The target is a stress-response A/B barrel domain-containing protein from Pinidae: MANSEEESTRTTAIIDFKHTVLAKFKSDLPTQQLQQLIQGLEELCSHLDFVKSFEWGTDFGQVKRQKGFTHIFVITFYGPEGLGAYVSHPLHKSYAEKFMASIEDILILDYSPLYVKSC

The starting antibody Fv is numbered sequentially along its heavy (H:) and light (L:) chains, while target residues take no prefix: VH: EVQLVESGGGLIQPGGSLRLSCSASEFSFSKNLMTWVRQAPGKGLEWVSIILLLGFTLYADSVKGRFSISRDDSRNTLYLQMNSLRAEDTAVYYCARLVRRRRRGYVSKYFDIWGQGTMVTVSS VL: QSALTQPPSASGSPGQSVTISCTGTRSDVGLWYGVSWYQQHPGKAPKLIISEDSKRPSGVPARFSGSKSGNRASLTVSGLQTEDEADYYCSSREFITSLTVFGTGTKVTVL

Modelled complex:
Amino acid sequence: MANSEEESTRTTAIIDFKHTVLAKFKSDLPTQQLQQLIQGLEELCSHLDFVKSFEWGTDFGQVKRQKGFTHIFVITFYGPEGLGAYVSHPLHKSYAEKFMASIEDILILDYSPLYVKSC
Amino acid sequence: EVQLVESGGGLIQPGGSLRLSCSASEFSFSKNLMTWVRQAPGKGLEWVSIILLLGFTLYADSVKGRFSISRDDSRNTLYLQMNSLRAEDTAVYYCARLVRRRRRGYVSKYFDIWGQGTMVTVSS
Amino acid sequence: QSALTQPPSASGSPGQSVTISCTGTRSDVGLWYGVSWYQQHPGKAPKLIISEDSKRPSGVPARFSGSKSGNRASLTVSGLQTEDEADYYCSSREFITSLTVFGTGTKVTVL
Repeated sequence: MANSEEESTRTTAIIDFKHTVLAKFKSDLPTQQLQQLIQGLEELCSHLDFVKSFEWGTDFGQVKRQKGFTHIFVITFYGPEGLGAYVSHPLHKSYAEKFMASIEDILILDYSPLYVKSC
Repeated sequence: EVQLVESGGGLIQPGGSLRLSCSASEFSFSKNLMTWVRQAPGKGLEWVSIILLLGFTLYADSVKGRFSISRDDSRNTLYLQMNSLRAEDTAVYYCARLVRRRRRGYVSKYFDIWGQGTMVTVSS
Repeated sequence: QSALTQPPSASGSPGQSVTISCTGTRSDVGLWYGVSWYQQHPGKAPKLIISEDSKRPSGVPARFSGSKSGNRASLTVSGLQTEDEADYYCSSREFITSLTVFGTGTKVTVL
């Protein structure tokens, strides 16, 4: 009885928070420098304990609605306070200067996922 | 047998500078997370600095702006440049390797290999 | 930066068990973080004896065991031997800064 009530009220509070970055890199950015930027972000995310996961990819290119963005980077935090910790962290501050210097355009969406049960 | 060997400690006046070195056998610093940890006489362990695989650095607040960690991959040597030394910097300085284990929702980072330490004394 | 809290001392006779606690105040010690333990004899470097809450590295005697529940980790030395007289430190992480934190240390005396 108490276990089921506690389970119902306690187990629903895990809320991912996603920091999603679409990037268009400068056309003259060498491929090696781009690879180093991505590896740097991977290392940054792997070191930061409040980062739950990191993923990235390139646009598949089949649906031609990407508006020039080529890369997507998604950092998942354990809650919205993780974004504040990320932005203010010394590792992020030193990394972000290199990243921003390399991009032509950027789009950032920060959100908590709303999960819908599968059909 | 994996060994870490620190050197460069000594007696220095306040405001002075020292550079500590750490060398390793049997593994590459360029592929491992390396740290400095210190212990003041009769006191506990205090983390000082880390250098990440791609060269990012991070420091304890007590040394930020005064200490600089670096790595020379061609010599397989870790350094700690200590500037503007203070009496409270008096300690044995250890280099140590940090191992990271991460699974979903679980993080463990621990120091599996330690050097013997080198003593830094800051005194008038 | 907060340290993890340990008792300053613990003692036991040869063959007895000694248990050392390591307590964090928030997420420093909890379900998300592995705790590690280090043994330090006088004048020597620390040595890893427990990682990931309860794992023993190769060469560490089985009489050393670790456990964790909630915000509290424990190191138990069973079958206490004279060479177990040392300082013991726990270590974990501070979540927001992603920095290492050490416990305050426990001096174990073998009577």

Every structure and binding outcome here comes from a prediction, not a measurement.

## Round 1: H:L54K+L:S98R

H:L54, in CDR-H2, rests against Q39 and E43 of a target helix. L:S98, in CDR-L3, touches loop residues L48 and D49 and hydrogen-bonds to the D49 backbone. Does replacing both make a better or a worse binder?

A far worse one, as predicted, with no reliable binding pose. Either long, positive side chain could be responsible. The starting design remains the parent.

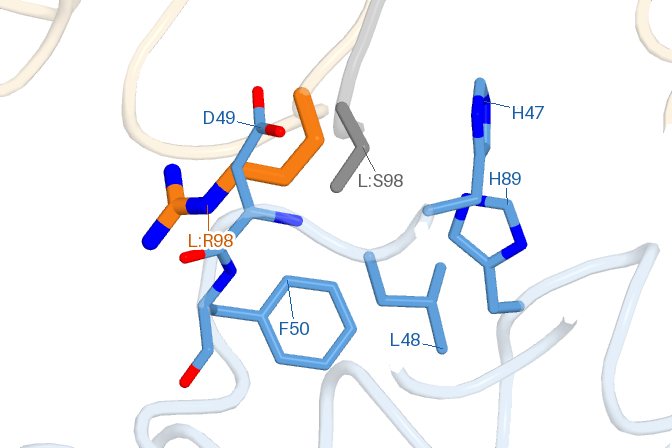
L:S98R is overlaid on the parent's pose near H47, L48, D49, F50 and H89, with the old side chain gray, the new one orange and target residues blue. Only one of the repeated predictions is pictured each time, with dashes for its possible hydrogen bonds; the discussion ignores those that don't recur across predictions.

## Round 2: L:S98G

Glycine removes the serine side chain beside L48 and D49. Gain, loss or no change?

A large predicted loss, and the model cannot place the antibody with confidence. The missing hydroxyl bond to the D49 backbone is a likely cause, perhaps along with added loop flexibility.

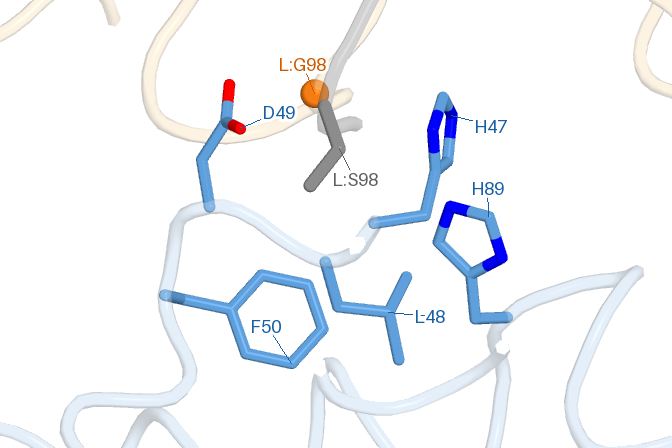
L:S98G is overlaid on the parent's pose near L48, D49 and F50.

## Round 3: L:F95N

L:F95, in CDR-L3, lays its ring against D49 and F50. Does an asparagine variant retain less affinity than the parent?

Yes, it is expected to retain far less, and no dependable pose emerges. A small amide probably cannot replace the broad surface that covers F50.

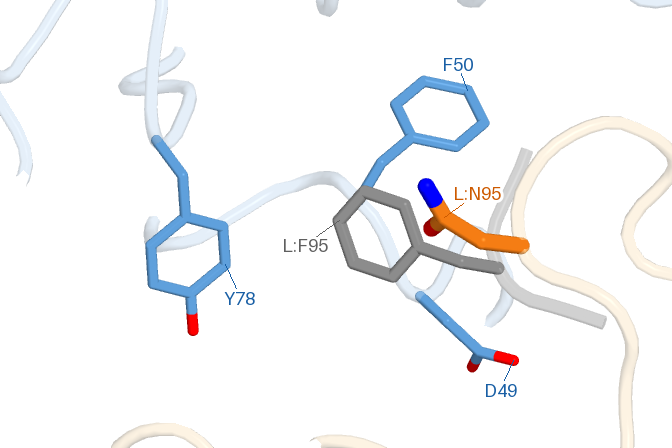
L:F95N is shown with D49, F50 and Y78.

## Round 4: H:L54Q

H:L54 meets Q39 and E43 with its side chain and bonds to E43 through its backbone. Which direction does binding move with glutamine?

Predicted binding stays about flat, so the parent stands. Glutamine keeps these contacts and adds G40, while H:R102 loses its bond to the L48 backbone. This spot apparently accepts a neutral polar side chain of similar size.

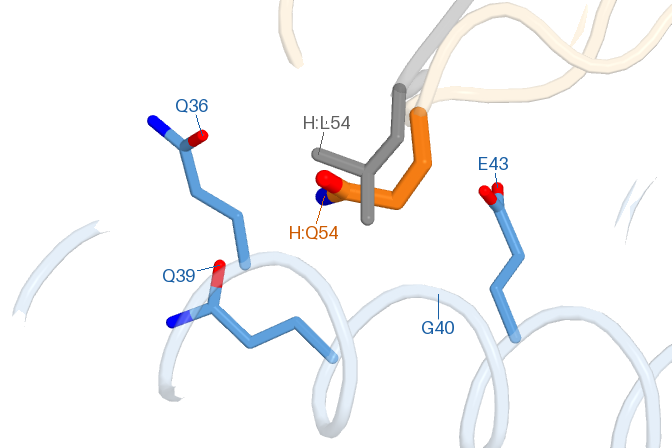
H:L54Q is shown with Q36, Q39, G40 and E43.

## Round 5: H:G105L

H:G105, in CDR-H3, only grazes Y78. Does leucine make this a better or a worse binder?

Neither; it is predicted to be comparable, and is not kept. The leucine finds no lasting contact, so its bulk seems to add nothing. The pose shifts, H:R102 trades the L48 backbone for that of K52, H:L52 leaves L91, and H:K109 loses a bond to H47.

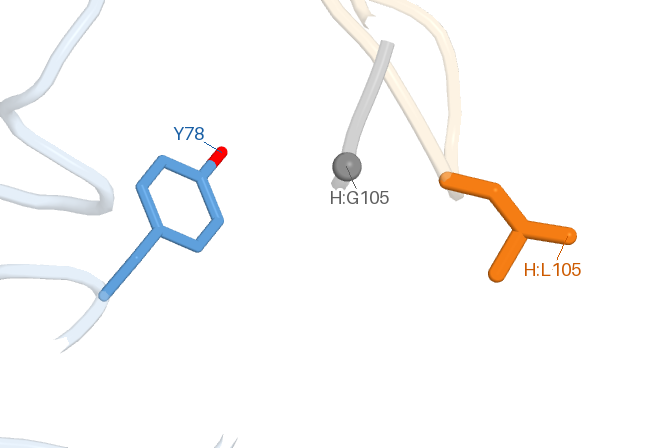
H:G105L is shown with Y78.

## Round 6: H:L52N

H:L52, in CDR-H2, nestles among E43, H47 and L91. Gain, loss or no change from asparagine?

A large computed loss, leaving no trustworthy pose. Leucine probably supplies a nonpolar bridge between these helical residues that a polar amide cannot.

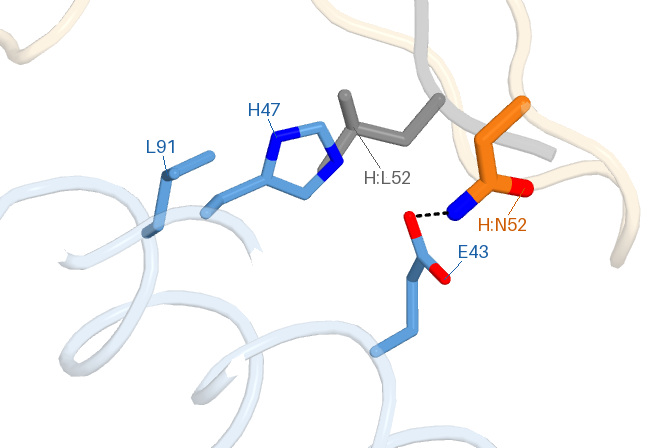
H:L52N is shown with E43, H47 and L91.

## Round 7: L:S98K

Lysine replaces the serine that touches L48 and bonds to the backbone of acidic D49. Does this variant retain less affinity?

Yes, far less by prediction, and its placement is uncertain. The nearby negative charge does not rescue it. Since glycine also fares badly, the site seems to need both serine's small size and its hydroxyl.

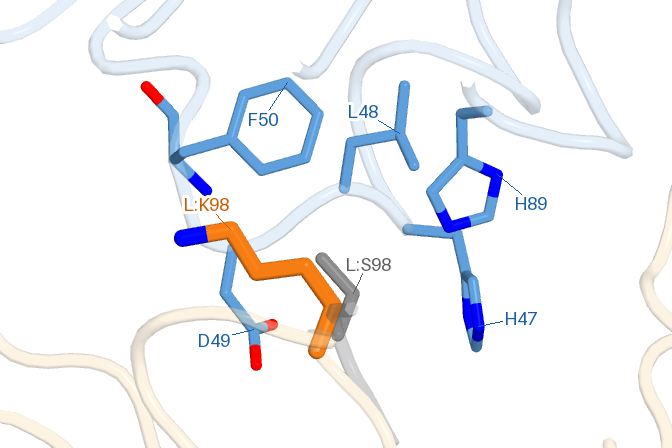
L:S98K is overlaid on the parent's pose near L48, D49 and F50.

## Round 8: L:F95W+L:I96T

L:F95 covers D49 and F50, and its neighbor L:I96 leans on A85. Which way does binding move?

Essentially nowhere in the model, and the parent stays. In a shifted pose, tryptophan keeps F50 and exchanges D49 for E81, threonine just brushes F50, A85 and H89, and H:K109 loses a bond to H47. Keeping an aromatic ring may explain the contrast with asparagine, though the two replacements could offset each other.

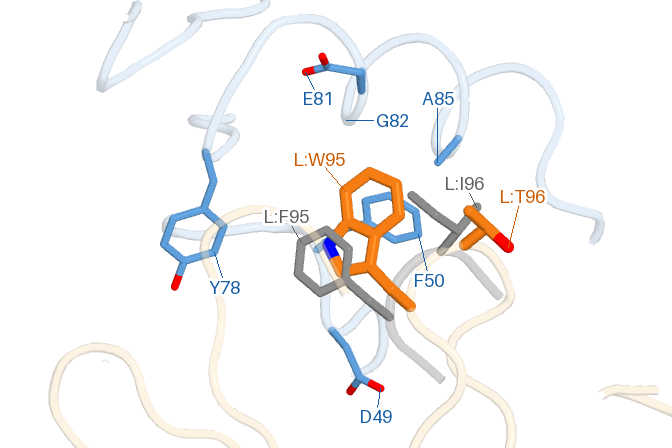
L:F95W+L:I96T is shown with D49, F50, Y78, E81 and A85.

## Round 9: L:D28N

L:D28, in CDR-L1, has no lasting contact with the target. Does neutralizing it make a better or a worse binder?

A better one, the prediction says, and it becomes the parent. Asparagine makes no steady contact either, but the pose shifts: L:W32 reaches Y78 and L:Y33 hydrogen-bonds to D49. H:R102 moves from the L48 backbone to that of K52, and H:K109 loses a bond to H47. The benefit is probably indirect, through a reseated CDR-L1 or less repulsion from an acidic target surface.

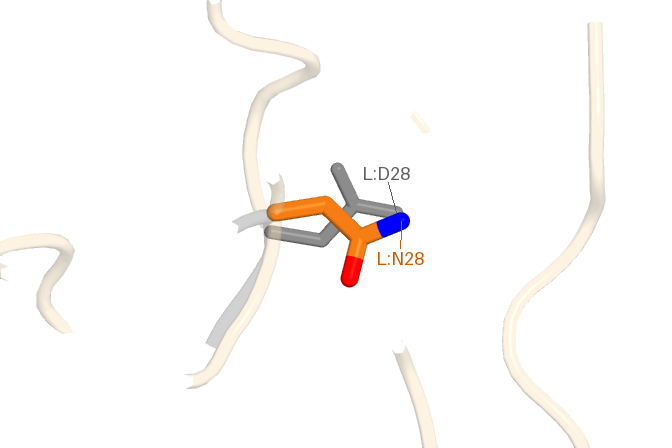
L:D28N is shown with no target residue close enough to draw.

## Round 10: H:L54K

In the parent carrying L:D28N, H:L54 still lies against Q39 and E43. Gain, loss or no change from lysine alone?

A large predicted loss, with no convincing pose. Lysine might seem a natural partner for E43, but glutamine's tolerance suggests that its charge or extra length fits poorly here.

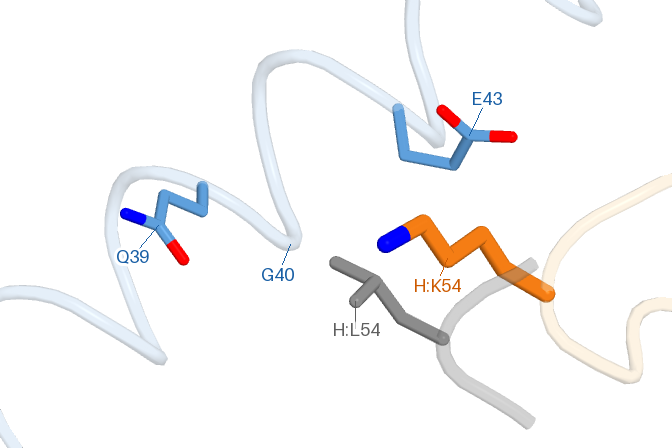
H:L54K is shown with Q39, G40 and E43.

## Round 11: H:R100H+L:F95Y

In the parent, H:R100 of CDR-H3 hydrogen-bonds to S46, and L:F95 touches D49, F50 and Y78. Does the double variant retain less affinity?

No, it is predicted to hold more, and both replacements join L:D28N in the parent. Histidine bonds to the S46 backbone and rests on H47, while tyrosine keeps phenylalanine's contacts. H:L33 also reaches H47, and H:R102 exchanges the K52 backbone for those of C45 and S46. H:K109 gives up its D49 salt bridge and its bond to the H47 backbone. A closer fit around the helix end may explain the gain, but neither replacement can be credited alone.

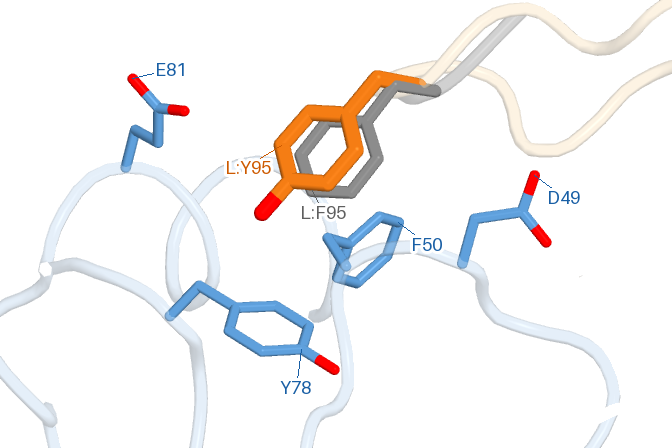
L:F95Y is shown with D49, F50, Y78 and E81.

## Round 12: H:L54K

H:L54 holds Q39 and E43 in this parent too. Which direction does binding move with lysine now?

Sharply downward in the prediction. Lysine touches only E43, forms no salt bridge, and loses the backbone bond. H:L52 leaves E43 and H:R102 releases the D49 backbone; new contacts from H:L53 to E43 and L:W32 to I14 do not compensate. Lysine seems to unsettle CDR-H2 on the helix.

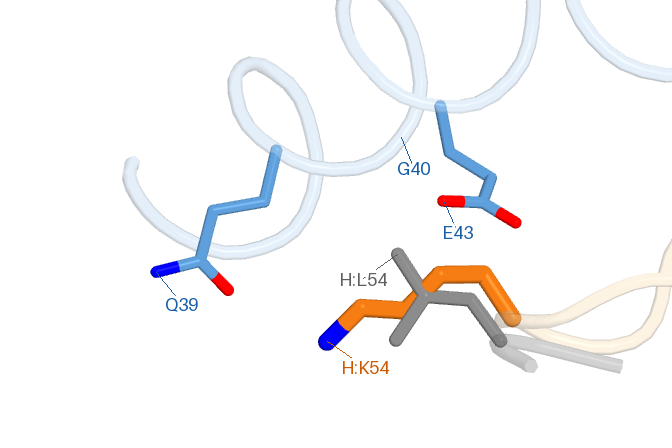
H:L54K is shown with Q39, G40 and E43.

## Round 13: H:V99R

H:V99, in CDR-H3, has no steady hold on the target. Does arginine make a better or a worse binder?

A worse one, as modelled. Arginine finds no steady partner either. H:K109 regains its bonds to D49 and the H47 backbone, but H:L33 and H:H100 lose H47, and H:H100 loses S46. Valine may help position the neighboring histidine.

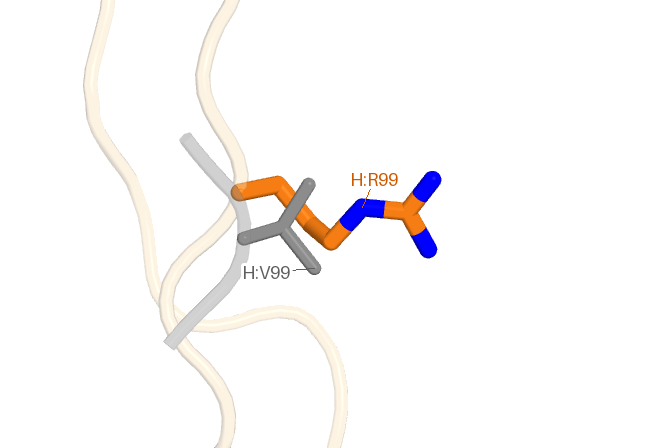
H:V99R is shown with no target residue close enough to draw.

## Round 14: H:L52T+H:Y106Q

H:L52 sits among E43, H47 and L91, while H:Y106 in CDR-H3 makes no lasting target contact. Gain, loss or no change?

A large predicted loss. Threonine keeps E43 and H47 and adds a hydrogen bond to E43, but misses L91; glutamine remains unengaged. H:R102 loses the C45 and D49 backbones, and L:Y95 leaves Y78. Losing leucine's nonpolar reach would fit the asparagine result, though H:Y106Q may contribute.

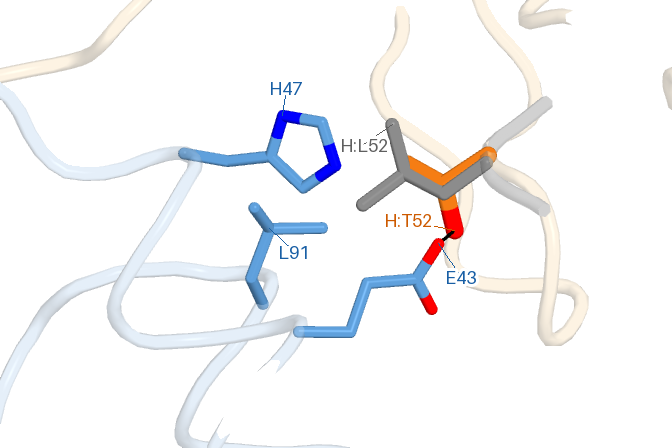
H:L52T is shown with E43, H47 and L91.

## What does this target want?

The best design carries H:R100H+L:D28N+L:F95Y and has a confidently modelled interface, with predicted binding far better than the start: VH: EVQLVESGGGLIQPGGSLRLSCSASEFSFSKNLMTWVRQAPGKGLEWVSIILLLGFTLYADSVKGRFSISRDDSRNTLYLQMNSLRAEDTAVYYCARLVHRRRRGYVSKYFDIWGQGTMVTVSS VL: QSALTQPPSASGSPGQSVTISCTGTRSNVGLWYGVSWYQQHPGKAPKLIISEDSKRPSGVPARFSGSKSGNRASLTVSGLQTEDEADYYCSSREYITSLTVFGTGTKVTVL

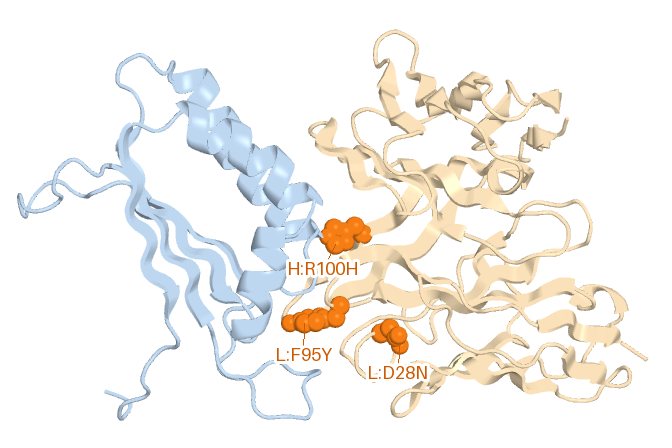
The final complex shows the target in pale blue, the binder in pale orange and the changed side chains as orange spheres.

On the target's helices, the predictions favor a nonpolar CDR-H2: leucine at H:52 spanning E43, H47 and L91, and leucine or glutamine at H:54. H:F56 and H:L58, never varied, extend this patch to Y95 and H89–L91.

Around the S46–F50 stretch, they favor serine at L:98 and an aromatic ring at L:95, with tyrosine there and histidine at H:100 as the best pair tried. H:R102 bonds to the target's backbone, while L:R93 and L:Y33 hold D49. Away from direct contact, asparagine is preferred to aspartate at L:28.

The predictions argue against small polar residues at H:52, asparagine at L:95, and glycine or lysine at L:98. They also disfavor lysine at H:54 and arginine at H:99, so an acidic patch on the target is not reason enough to add positive charge.